Client: My target is a bacterial 2Fe-2S iron-sulfur cluster binding domain-containing protein, possibly just one domain of it: MLVVFKDVGLEVEATGGENLLELARRAGAPTGSHCGGVCACSKCHVYVTADPGVVTVMQDDERDMLDLAARELRDDSRLSCQTRVVGDGRCEVRISEESFRAYLDDHHEDRGRLVALWRRSR

My starting design is a 94-residue minibinder: SLRIRIKIKKIVEIYLRMLKAAQEVESKKEQEKMVFEANEELDIMFNKLAKEGGLEVKKAEKEVKKRIKIILDYFSKGNYKKVDEESEKLLAML

Modelled complex:
Amino acid sequence: MLVVFKDVGLEVEATGGENLLELARRAGAPTGSHCGGVCACSKCHVYVTADPGVVTVMQDDERDMLDLAARELRDDSRLSCQTRVVGDGRCEVRISEESFRAYLDDHHEDRGRLVALWRRSR
Amino acid sequence: SLRIRIKIKKIVEIYLRMLKAAQEVESKKEQEKMVFEANEELDIMFNKLAKEGGLEVKKAEKEVKKRIKIILDYFSKGNYKKVDEESEKLLAML
Repeated sequence: MLVVFKDVGLEVEATGGENLLELARRAGAPTGSHCGGVCACSKCHVYVTADPGVVTVMQDDERDMLDLAARELRDDSRLSCQTRVVGDGRCEVRISEESFRAYLDDHHEDRGRLVALWRRSR
Repeated sequence: SLRIRIKIKKIVEIYLRMLKAAQEVESKKEQEKMVFEANEELDIMFNKLAKEGGLEVKKAEKEVKKRIKIILDYFSKGNYKKVDEESEKLLAML
């Protein structure tokens, strides 16, 4: 099944068991991360629209991290490092501004191109 | 309030989880970056919680940061046994 990163028009084939941060990395989508997936930051914050059963259910640690730290929290907010693809169906991902900014901090050389791409997708 | 104190403990647990992850990183430059980012997240979490809990949160933040300063001193010296010991003491206070 395909995971779509709507902000940048990138798609990636999910092979099962991968989380959305791993998929973003394979797709080249500009999703940040500060904690390496230990659920200690909100910098992998994304917005997910998916068919029922396609992604894992949010657990308490993820909910707590989002509640305590996420910027622009929405009902469809998830941490990409904690959200695993486990079913078939539609899965569309939009990268949060805070995640995109964290990615830019690590990729200075591409900053202008990435900002232009980001703005066009909005 | 009990809800606010629970959230304060969660904030500290999240921070210490990042420090624990930073202990495992071989690059000193990456380790320092992780600590900087952990400190930024700590401020974000306390500032957001202070909008709910006011002075109670600000007082707690001050006391937590005193203990974190001690922990970070041990961390900078690579004394991770002391980092862990002081981290457990901090959590026990909460």

What is the site like?

Consultant: The target offers loop residues H34, C35, V38 through K43 and A70, along with helical residues D61, D64 through A69, D105 and D106. The binder faces it with helices 1 and 2. Every structure and outcome here is computed by a model, and none is measured. Each step is compared with the reference, the best design so far.

Client: Is the E37->N variant predicted to be the better binder?

Consultant: Yes, predicted better, so it becomes the reference. On binder helix 2, glutamate only rests against target H34. The shorter, neutral asparagine keeps that contact and adds a hydrogen bond to the H34 backbone, which may explain the gain.

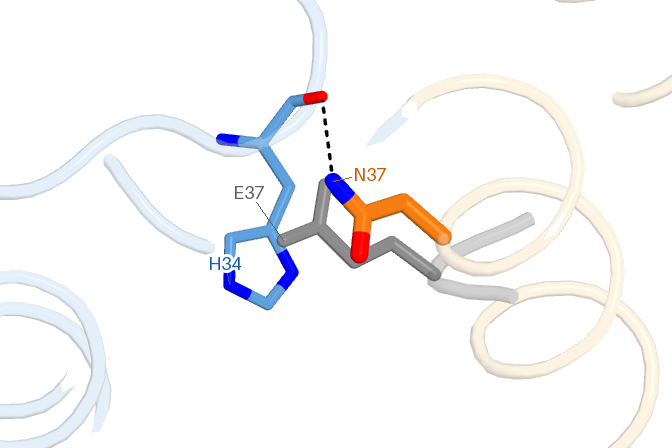
E37->N beside target H34, with the old side chain in gray, the new one in orange and target residues in blue. These views use one predicted model apiece and draw its polar contacts as dashes; only those that persist from model to model count as bonds in the text.

Client: Does K33->R undermine what the reference does well?

Consultant: No, it is predicted to keep pace, and the reference stands. Either side chain forms a salt bridge from helix 2 to target D106, so arginine seems to add nothing.

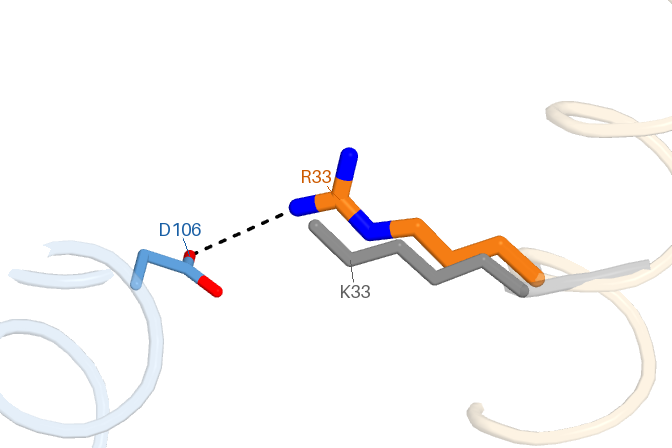
K33->R with target D106.

Client: M18->Q: keep or toss?

Consultant: Toss; predicted binding worsens. Methionine on helix 1 lies against target C35 and A40, while glutamine retains only A40. A polar amide probably suits this nonpolar patch less well.

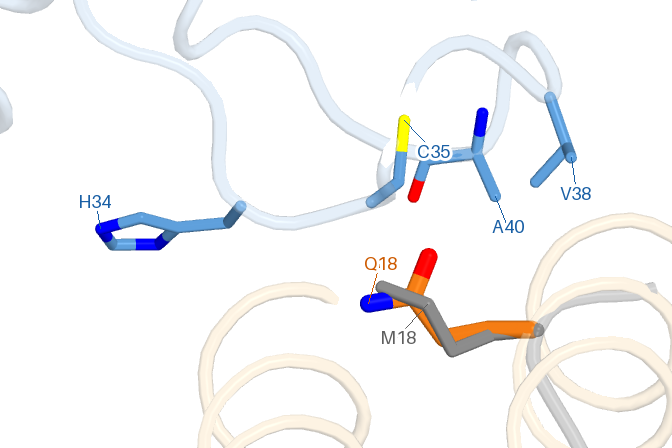
M18->Q among target H34, C35, V38 and A40.

Client: Do E41->Y and M45->L together make the binder less effective?

Consultant: Yes, far less effective in the prediction, so both are dropped. On helix 2, tyrosine keeps glutamate's contact with target C41, reaches A69 and hydrogen bonds to S42, but gives up the salt bridge to K43. Leucine keeps methionine's contact with target A69 and loses L68. Binder I44 and K48 also lose their hold on the target, so this end of the helix may be displaced, though neither mutation can be singled out.

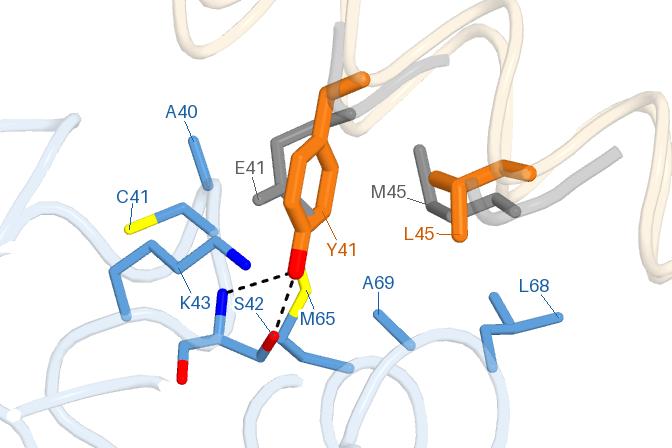
E41->Y and M45->L with target A40 through K43, M65, L68 and A69.

Client: Is A21->V predicted to bind better?

Consultant: No, predicted comparable, so alanine stays. Both residues touch target V38 from helix 1, and the extra bulk finds no new partner.

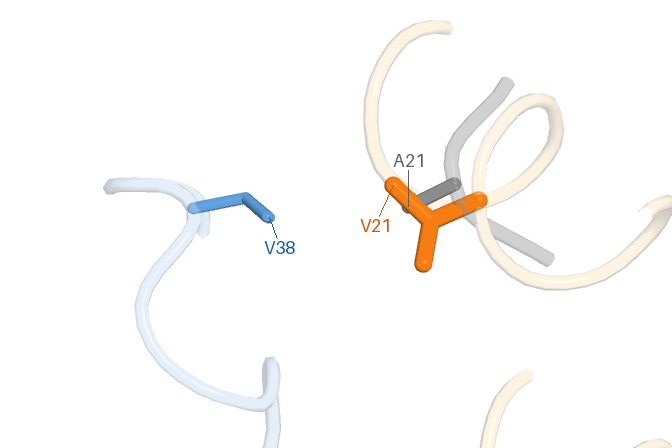
A21->V next to target V38.

Client: Do K7->Y and M45->R undermine the reference?

Consultant: Yes, predicted binding is much worse, and neither is kept. In the reference, binder K7 on helix 1 touches target L68, and binder M45 meets L68 and A69. The model cannot place the variant reliably, so there are no new contacts to interpret. A charge at that nonpolar patch could be costly, but the tyrosine may also be responsible.

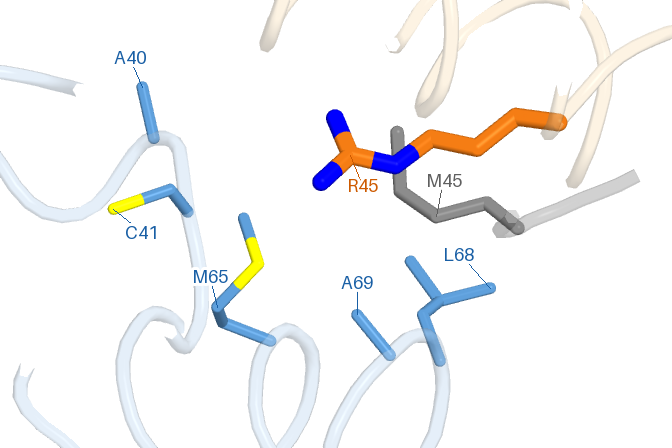
M45->R with target A40, C41, M65, L68 and A69.

Client: R17->K with K48->V: keep or toss?

Consultant: Toss; modelled binding worsens. Arginine on helix 1 hydrogen bonds to the backbone of target V38 and C39 and pairs with D61, whereas lysine merely leans on V38. On helix 2, valine trades K48's hydrogen bonds to the backbone of target D67 and A70 for contact with L68. Other contacts shift too, with binder K10 picking up D61. The lost backbone bonds are a plausible cause, though both mutations remove some.

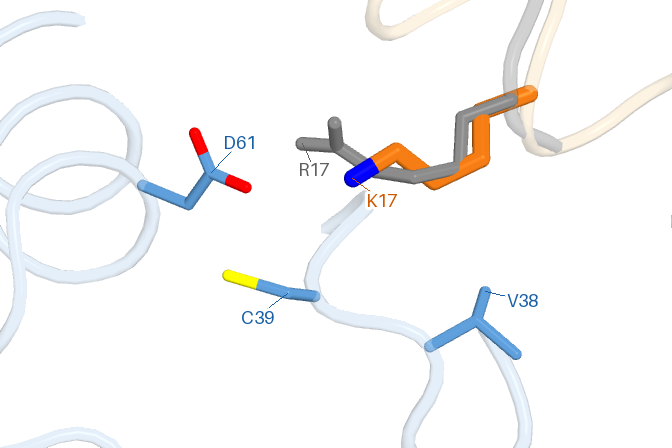
R17->K with target V38, C39 and D61.

Client: Do F36->K and N37->Y make the binder less effective?

Consultant: No, it is predicted to be more effective, and both enter the reference. Position 36, on helix 2, has no lasting target contact before or after. Tyrosine still lies against target H34 but lacks asparagine's backbone hydrogen bond. An aromatic ring may fit well against the histidine, but the contacts alone do not explain the gain or apportion the credit.

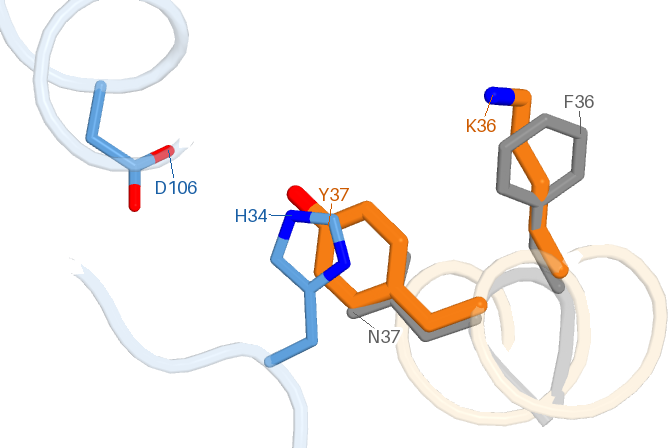
N37->Y and F36->K, with target H34 and D106.

Client: Is R17->E predicted to bind better?

Consultant: No, predicted far worse, so arginine stays. In this reference it hydrogen bonds to the backbone of target C39, while glutamate finds no stable partner. Glutamate cannot donate to a backbone carbonyl, and target D61 may repel its negative charge.

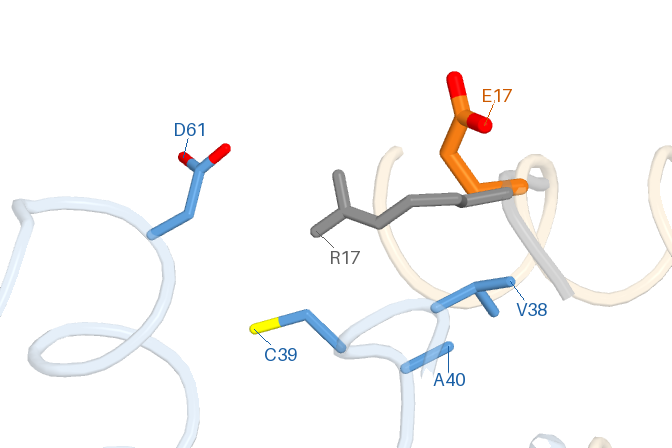
R17->E with target V38, C39, A40 and D61.

Client: Does Y37->L undermine the reference?

Consultant: Yes, predicted binding falls, and tyrosine stays. Leucine also touches target H34, and binder K48 even gains contact with L68. Being hydrophobic is apparently not enough at position 37; a flat ring may matter.

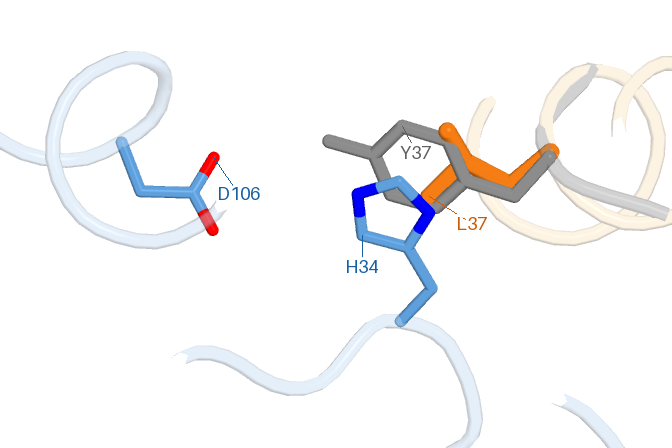
Y37->L with target H34 and D106.

Client: M18->F: keep or toss?

Consultant: Keep; predicted binding improves, making this the reference. Phenylalanine meets target H34, C35 and A40, as methionine does at this stage. Binder M34 gains contact with target C35, while binder K7 leaves L68. The larger, stiffer side chain probably fills this patch more snugly, a nonpolar preference that also fits the glutamine result.

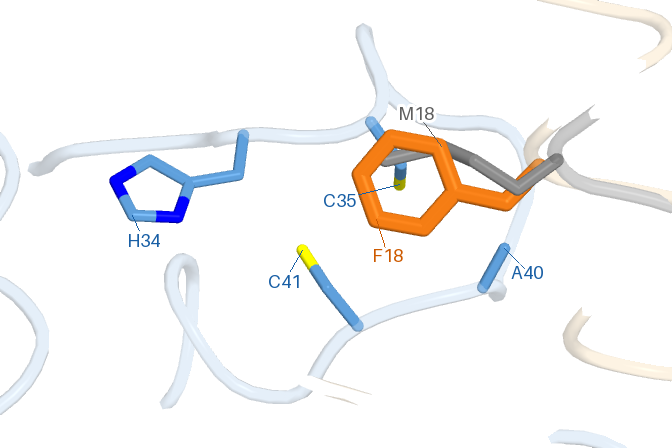
M18->F among target H34, C35, A40 and C41.

Client: Does Y37->W make the binder less effective?

Consultant: No, it is predicted to be equally effective, and the reference is unchanged. Tryptophan sits against target H34 as tyrosine does. That suggests an aromatic face is what counts, with no need for tyrosine's hydroxyl.

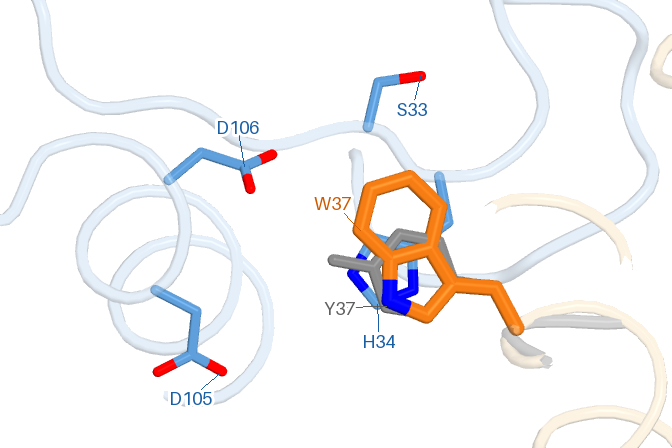
Y37->W with target S33, H34, D105 and D106.

Client: Is K33->M predicted to bind better?

Consultant: No, predicted comparable, so lysine remains. Methionine loses the salt bridge to target D106 and makes no consistent contact of its own. Since lysine, arginine and methionine fare alike, that bridge seems to contribute little.

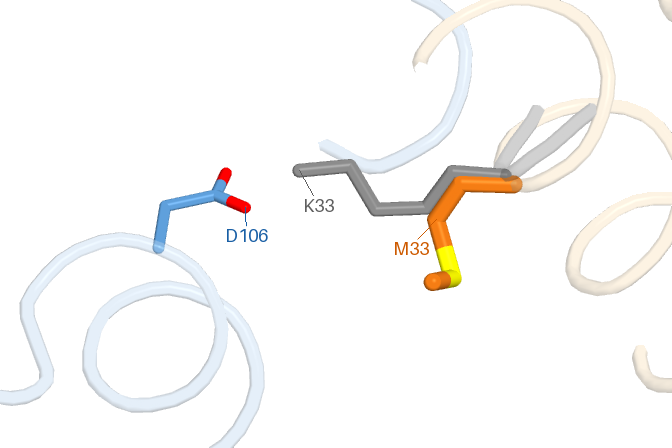
K33->M with target D106.

Client: Does E41->D undermine the reference?

Consultant: Yes, it is predicted to bind worse and is dropped. Here glutamate lies against target C41 and M65, hydrogen bonds to the side chain and backbone of S42, and forms a salt bridge with K43. Aspartate only grazes target A40, C41 and K43. It has the same charge but is one carbon shorter, so reach is the likely problem.

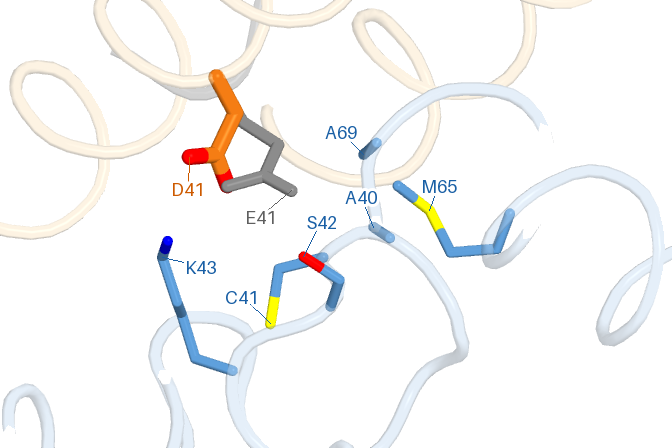
E41->D with target A40 through K43, M65 and A69.

Client: Y37->T: keep or toss?

Consultant: Toss; predicted binding worsens greatly. Threonine keeps the contact with target H34, adds a hydrogen bond to it and touches K43. Meanwhile binder F18 gains target C41, and binder E41 loses M65. The added contacts evidently do not make up for the ring, and threonine's branched side chain may also sit poorly in a helix.

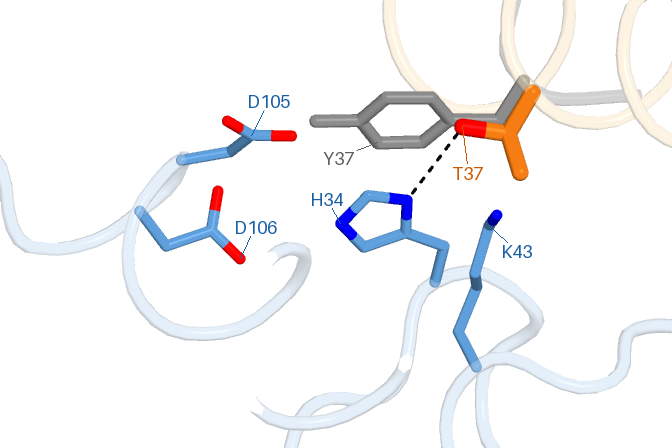
Y37->T with target H34, K43, D105 and D106.

Client: Does I11->D make the binder less effective?

Consultant: Yes, far less effective by prediction, so isoleucine stays. It nestles against target L68 from helix 1, whereas aspartate scarcely reaches it. The mutation probably costs a hydrophobic contact and also puts a negative charge near an acidic stretch of the target.

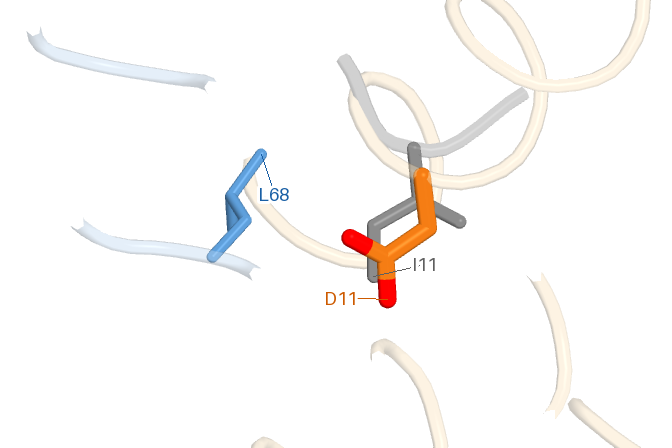
I11->D beside target L68.

Client: Is the variant with Y37->K and M45->K predicted to bind better?

Consultant: No, predicted far worse, and neither is kept. K37 still touches target H34 and pairs with D106, which binder K33 releases. K45 keeps methionine's contacts with target M65 and L68, adding A69 and a hydrogen bond to the A40 backbone. Elsewhere, binder M34 loses target C35, and binder E41 loses its bond to the S42 backbone while gaining one to H34. Removing the ring or partly burying a charge could each outweigh the new contacts; this step cannot separate them.

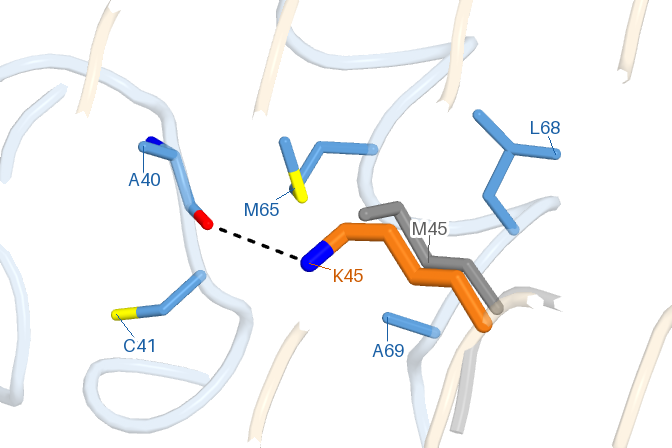
M45->K with target A40, C41, M65, L68 and A69.

Client: Which design is best overall?

Consultant: The one carrying M18->F, F36->K and E37->Y, the last reached by way of asparagine. It is predicted to bind far better than the start, with a confidently modelled interface.

Its sequence is: SLRIRIKIKKIVEIYLRFLKAAQEVESKKEQEKMVKYANEELDIMFNKLAKEGGLEVKKAEKEVKKRIKIILDYFSKGNYKKVDEESEKLLAML

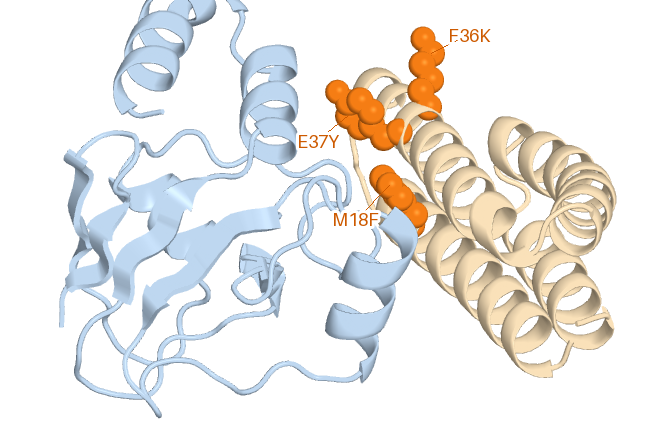
The whole final complex, with the target in pale blue, the binder in pale orange and side chains that differ from the start as orange spheres.

Client: So what does this target want from a binder?

Consultant: The predictions favor aromatic side chains around the target's H34 loop: phenylalanine at binder position 18, against H34, C35 and A40, and tyrosine or tryptophan at 37, against H34. They favor hydrophobic residues facing the target's M65 to A69 stretch. Binder I11 has the clearest support there; M45 is changed only alongside other mutations, always with a large predicted loss, and I14 and I44 make contact but are untested.

Among polar binder residues, they favor arginine at 17 to bond to the backbone around target C39, and glutamate at 41, long enough to reach target S42 and K43. Binder K48's bonds to the backbone of target D67 and A70 look worth preserving, though they are never tested alone. Positions 21 and 33 tolerate the substitutions tried.

The predictions argue against acids at binder positions 11 and 17, glutamine at 18, a shorter acid at 41, leucine or threonine in place of the ring at 37 and, less certainly, a positive charge at 45. New hydrogen bonds or salt bridges are not enough reason to give up a side chain that already fits.